Q: What surface does the binder cover?

A: A mostly helical face of an armadillo repeat-containing protein from Neobatrachia frogs, where aromatic and aliphatic side chains lie among polar ones. All structures and binding outcomes here are predicted, not measured.

Q: The target sequence is: MSVTNNYHDYLEDYIPCFFTLLVDGEEATKVHTLKVLVNLSANPSMTLVLLSSKAPSSLTNLFGSNTNREILIRALTFAANLSENLDRQQHSNGQRHYEDYSLYAFLFRDKTMFQRNLVALLQHPDKDIKEHVARLVCPQKLN

The starting minibinder is: MSLREFKEEFRKLMEELKEAKKNGDDDKAEEVYKKALDLPKEFYEEIKENADNNNGNGGNDDDVEDSFDYLMMALAMLLEIFFYVI

Modelled complex:
């Protein structure tokens, strides 16, 4: 995966644009963009760049109960990858400073709309959605 | 670059990539793959620049949306096949 990592670095400058497409794009575009973002988030070395990048505050609307299933599953996977990578990286220094405009600020700070959406999604009728939400809340570490 | 031109060049590069992998030419495959990765970036900048210049809600908004859709599909495909290419 090292050559993939080099290309991930190449995409860094476009990450804020990808986040804008998740808000402004048509559903098909959102699915394609999430495929890209899920790929990036699977690379632990991209975690800091993804979380530090500017994101629209309305991005948390992706995690609504009525969001298209293909979008919602991929958005939850993206968030879960980031959350898991954050947990692993706490051994390096404990904490980092993230700007208020950052993806981190909208997903992983205290009392975010994302966290309220996750609680609501625990009651989602789709079994796969609930399993993905469980990844984010278990092992009890959606801090 | 138009959406049609992007589609044609992207498909051409994907065929070149398949040929290089078939021939076991890893250096050629990497070269073609890097060109294919540059193409979405170049196209994105053109879409963004055209949207800014026209400011045209009266323009071809459908073309802009179709362009971003195809662009993100191409990027997703390139990232998914990376393991099989390199």
């Amino acid at each position: 995966m090292s050559v993939t990592n080099n290309y991930h670095d190449y995409l860094e400058d476009y990450i804020p644009c990808f986040f804008t497409l998740l808000v402004d794009g048509e559903e098909a575009t959102k699915v394609h963009t999430l495929k890209v973002l899920v790929n990036l988030s699977a690379n632990p070395s991209m975690t800091l760049v993804l979380l530090s990048s500017k994101a629209p505050s309305s991005l948390t609307n992706l995690f609504g109960s009525n969001t298209n299933r293909e979008i919602l599953i991929r958005a939850l996977t993206f968030a879960a990858n980031l959350s898991e990578n954050l947990d692993r990286q706490q051994h390096s220094n404990g904490q980092r400073h993230y700007e208020d405009y950052s993806l981190y600020a909208f997903l992983f700070r205290d009392k975010t709309m994302f966290q309220r959406n996750l609680v609501a999604l625990l009651q989602h009728p789709d079994k796969d959605i609930k399993e993905h939400v469980a990844r984010l809340v278990c092992p009890q570490k959606l801090n | 670059m138009s959406l049609r031109e992007f589609k044609e060049e992207f498909r051409k590069l994907m065929e070149e990539l398949k040929e290089a992998k078939k021939n076991g030419d890893d250096d050629k495959a990497e070269e073609v793959y890097k060109k294919a990765l540059d193409l979405p970036k170049e196209f994105y900048e053109e879409i963004k620049e055209n949207a800014d210049n026209n400011n045209g809600n009266g323009g071809n908004d459908d073309d802009v949306e179709d362009s971003f859709d195809y662009l993100m599909m191409a990027l997703a495909m390139l990232l998914e096949i990376f393991f099989y290419v390199i």

What does F to L at position 82 do?

A: F82, in binder helix 3, rests against target V3 and T4. Predicted affinity rises. L82 meets target Y7 instead, and binder E45 gains packing with target Y14. The smaller side chain may fit better here. This becomes the parent sequence.

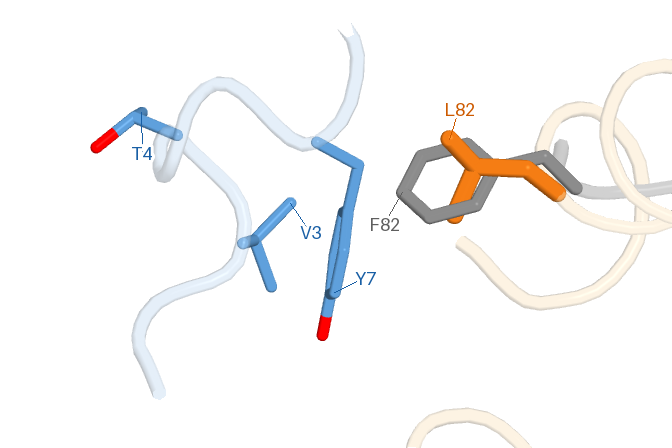
F to L at position 82 near target V3, T4 and Y7, with the old side chain gray, the new orange and target residues blue. These views use one predicted model apiece and draw its polar contacts as dashes; the text follows the consensus of the predictions, so the two can differ.

Q: And M to A at position 72?

A: M72 reaches from helix 3 to target F18, L21, H32, T33 and V36. The edit is predicted to be very damaging and is dropped. No reliable complex emerges, perhaps because this parent depends on methionine filling that largely hydrophobic patch.

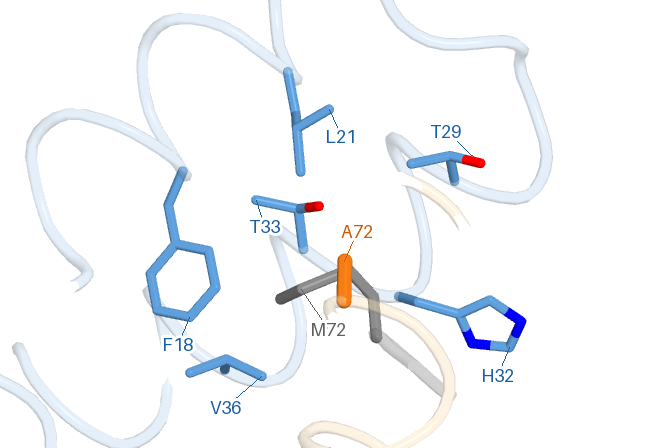
M to A at position 72, near target F18, L21, H32 and V36.

Q: F to Y at position 83?

A: F83, in helix 3, has no consistent target contact. The candidate is far less likely to bind, by the model, so F83 stays. Its placement is uncertain, and contacts do not explain the loss.

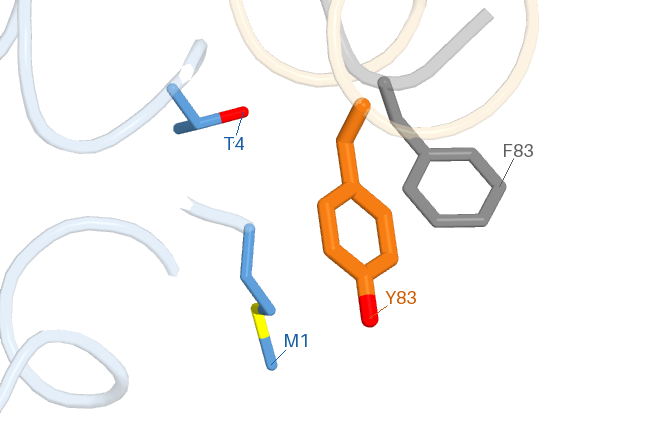
F to Y at position 83, with target M1 and T4.

Q: Y to F at position 33?

A: Y33, in helix 2, lies against target Y7. Predicted affinity falls sharply, and the edit is discarded. With no dependable pose, one can only infer a role for the missing hydroxyl.

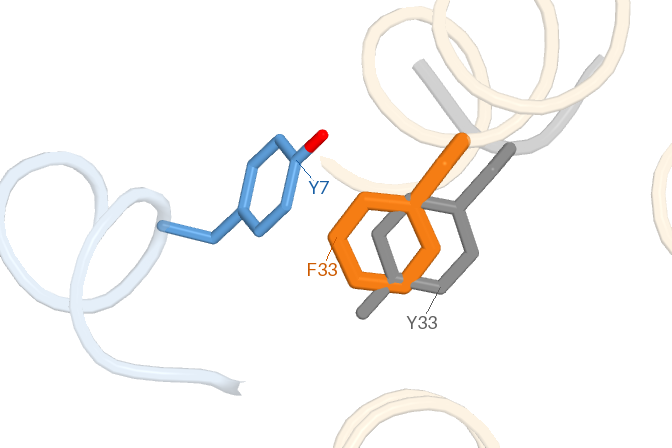
Y to F at position 33, beside target Y7.

Q: Y to L at position 70?

A: Y70, in helix 3, makes no lasting contact with the target. Leucine is expected to hurt greatly and is rejected. The binding arrangement becomes unclear; tyrosine might support the binder's own fold.

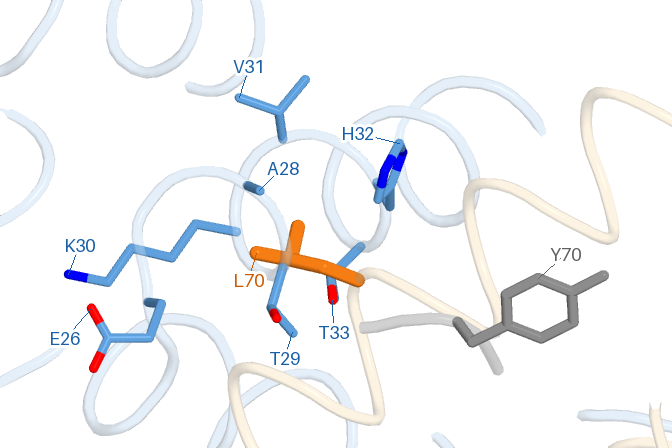
Y to L at position 70, overlaid on the parent's pose, with target T29, H32 and T33.

Q: L to I at position 79?

A: L79, in helix 3, touches target V36 and N39. The modelled interaction gets much weaker, so leucine remains. No convincing pose forms. Isoleucine branches nearer the backbone, which may suit both helix and site less well.

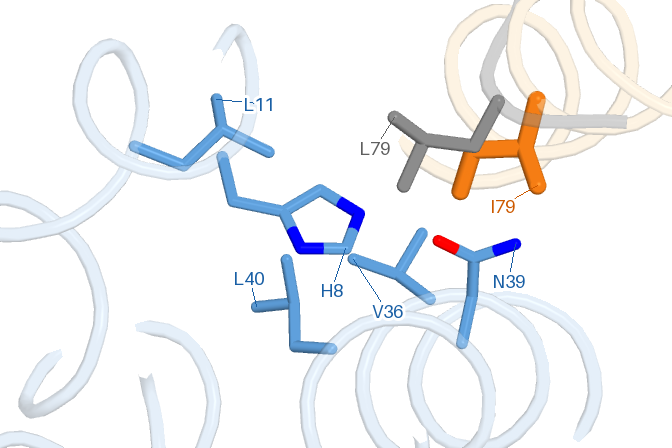
L to I at position 79, overlaid on the parent's pose, near target V36 and N39.

Q: Y to H at position 44?

A: Y44, in helix 2, covers target Y14 and C17. Histidine is predicted to be highly damaging and is not kept. The model cannot place this candidate reliably; a smaller, more polar ring probably covers that patch poorly.

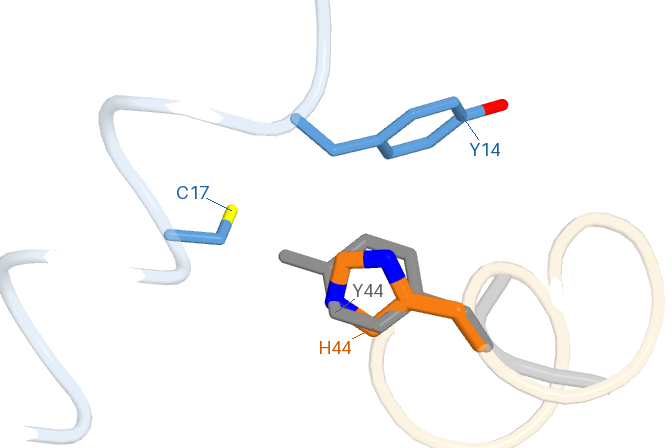
Y to H at position 44, overlaid on the parent's pose, near target Y14 and C17.

Q: E to R at position 30?

A: E30, in helix 2, only grazes target Y7. This candidate is more likely to bind, by the model, and becomes the parent sequence. R30 also just brushes Y7, while binder D69 loses its hydrogen bond to the target T29 backbone. Contacts do not explain the gain, though a positive charge might suit this acidic binder.

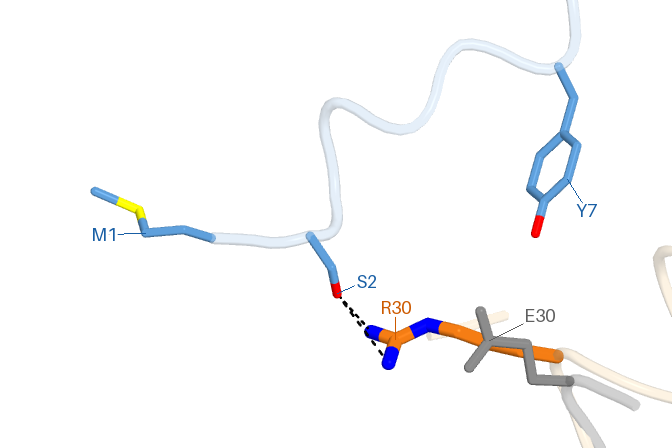
E to R at position 30, with target M1, S2 and Y7.

Q: What about Y to F at position 33 in this parent?

A: Y33 still leans on target Y7. Predicted affinity again falls steeply, so tyrosine stays. F33 keeps that contact, but the binder shifts and its E65 loses a hydrogen bond to target T29. The hydroxyl may help set the binder's position indirectly.

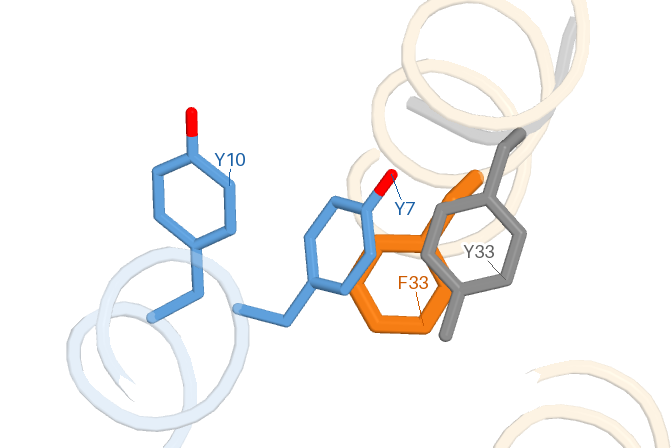
Y to F at position 33, with target Y7 and Y10.

Q: L to E at position 37?

A: L37, in helix 2, nestles against target Y7 and Y10. Glutamate is expected to hurt badly and is dropped. No trustworthy pose results, plausibly because burying a charge against these rings is costly.

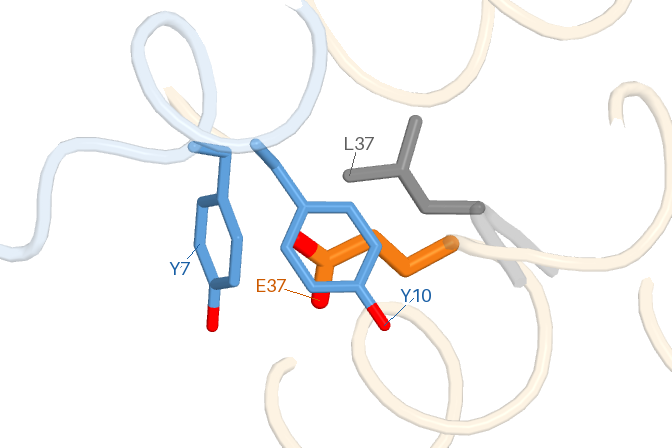
L to E at position 37, overlaid on the parent's pose, near target Y7 and Y10.

Q: L to H at position 37?

A: The same leucine contacts, target Y7 and Y10, are at stake. The modelled interaction gets far weaker, and L37 stays. The pose is again uncertain, suggesting a need for nonpolar packing that neither polar replacement supplies.

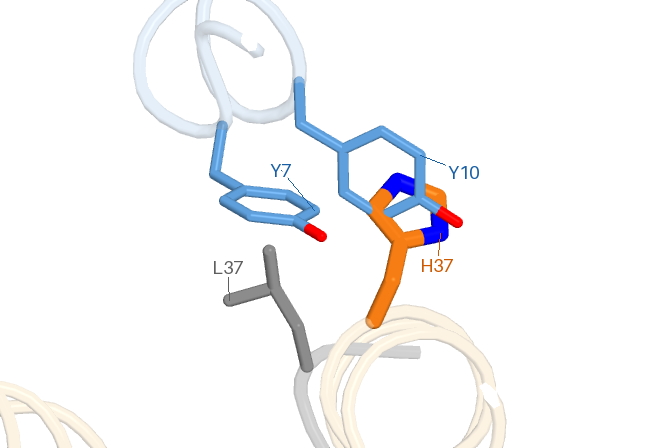
L to H at position 37, overlaid on the parent's pose, near target Y7 and Y10.

Q: L to Q at position 79?

A: L79 contacts target V36 and N39, with a backbone hydrogen bond to N39. Predicted affinity falls a long way, and the edit is rejected. Q79 touches target Y7 and N39 and hydrogen-bonds to the K35 backbone, but leaves V36. New backbone hydrogen bonds appear elsewhere, while binder Y33 loses target Y7, binder K41 its packing with target Y14, and binder E45 its hydrogen bond to Y14. Together with isoleucine, this suggests leucine's shape and hydrophobicity both matter.

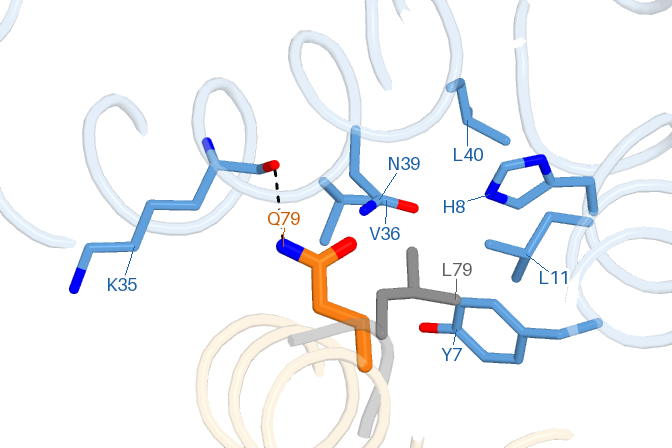
L to Q at position 79, with target Y7, K35, V36 and N39.

Q: M to A at position 72, with R30 present?

A: M72 still spans target F18, L21, H32, T33 and V36. The candidate is much less likely to bind, by the model, and is set aside. It lacks a credible pose, so this parent also seems to rely on methionine.

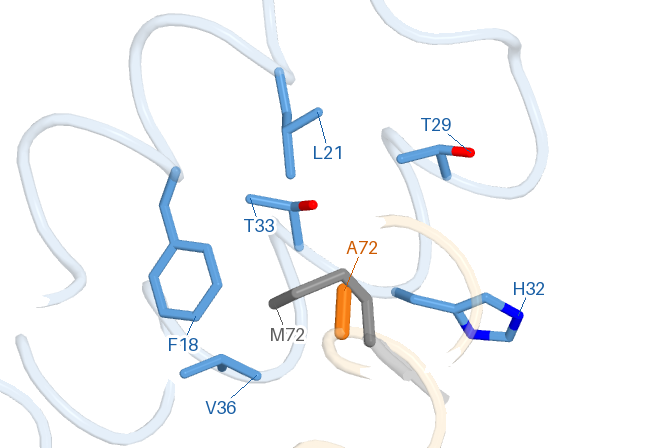
M to A at position 72, with target F18, L21, T33 and V36.

Q: D to Y at position 69?

A: D69, in helix 3, only skims target A28, T29 and H32. Tyrosine is predicted to be advantageous and joins the parent sequence. Y69 lies against A28 and H32, its broad ring probably covering surface that aspartate hardly reaches.

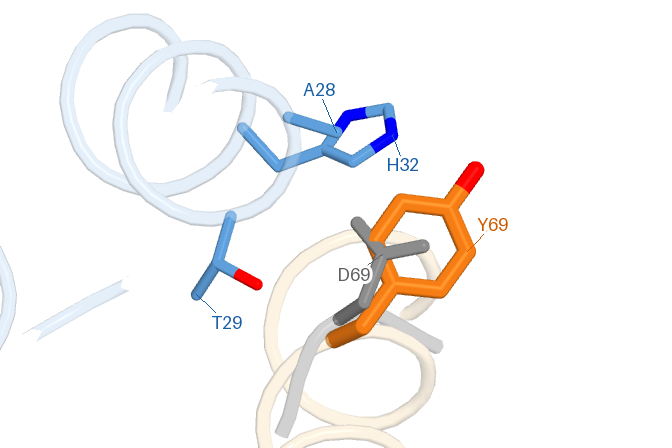
D to Y at position 69, near target A28, T29 and H32.

Q: F to R at position 68?

A: F68, in helix 3, sits against target L21. Arginine is predicted to be severely damaging, so phenylalanine remains. No clear pose emerges; a charged group is probably a poor partner for leucine.

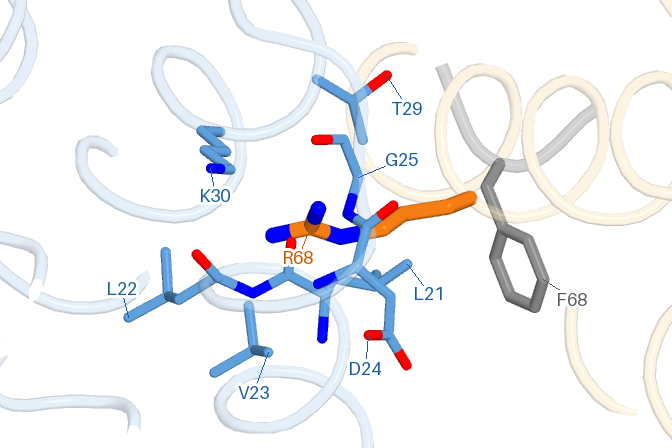
F to R at position 68, overlaid on the parent's pose, with target L21, L22 and T29.

Q: P to A at position 40?

A: P40, in helix 2, has no regular target contact. Alanine is predicted to be tolerated, with essentially no change, and the parent stands. A40 likewise makes no steady contact, which may explain the indifference.

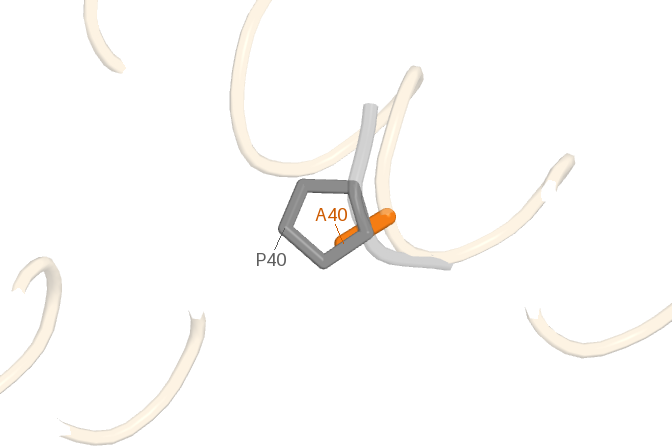
P to A at position 40, with no target residue close enough to draw.

Q: M to A at position 72, with Y69 present?

A: M72 again contacts target F18, L21, H32, T33 and V36. This time predicted affinity rises, and the edit is kept. A72 touches only H32, while binder L71 gains contact with target Y14. Only Y69 distinguishes this parent from the previous one given this edit. Its ring may anchor the helix enough to make methionine dispensable, letting alanine settle differently.

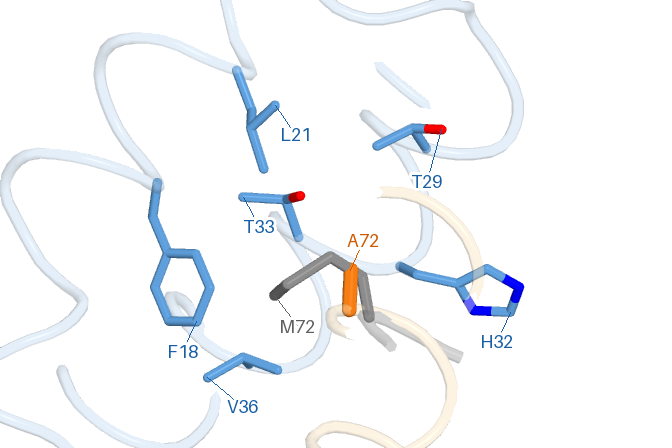
M to A at position 72, near target F18, L21, T29 and H32.

Q: Which design is best overall?

A: That candidate, carrying L82, R30, Y69 and A72. It has a confidently modelled interface and is far more likely to bind than the start, by the model.

Its sequence is: MSLREFKEEFRKLMEELKEAKKNGDDDKAREVYKKALDLPKEFYEEIKENADNNNGNGGNDDDVEDSFYYLAMALAMLLEILFYVI

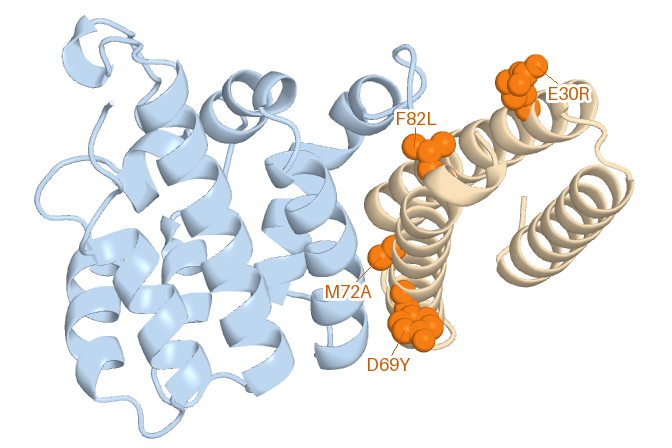
The final complex, with the target pale blue, the binder pale orange and side chains that differ from the start as orange spheres.

Q: What does this target want from a binder?

A: The predictions favor hydrophobic and aromatic coverage from helices 2 and 3. On helix 2, that means tyrosine at 33 against target Y7, leucine at 37 against Y7 and Y10, and tyrosine at 44 over Y14 and C17. On helix 3, they favor phenylalanine at 68 by target L21, tyrosine at 69 on A28 and H32, leucine at 79 by V36 and N39, and leucine at 82 near Y7. Alanine at 72 is favored only alongside binder Y69; otherwise methionine is preferred.

Arginine at binder position 30 is expected to help, and binder Y70 and F83 appear worth keeping, although none makes a firm target contact. The predictions argue against polar or charged replacements at 37, 68 and 79, histidine at 44, and even the conservative swaps to phenylalanine at 33 and isoleucine at 79.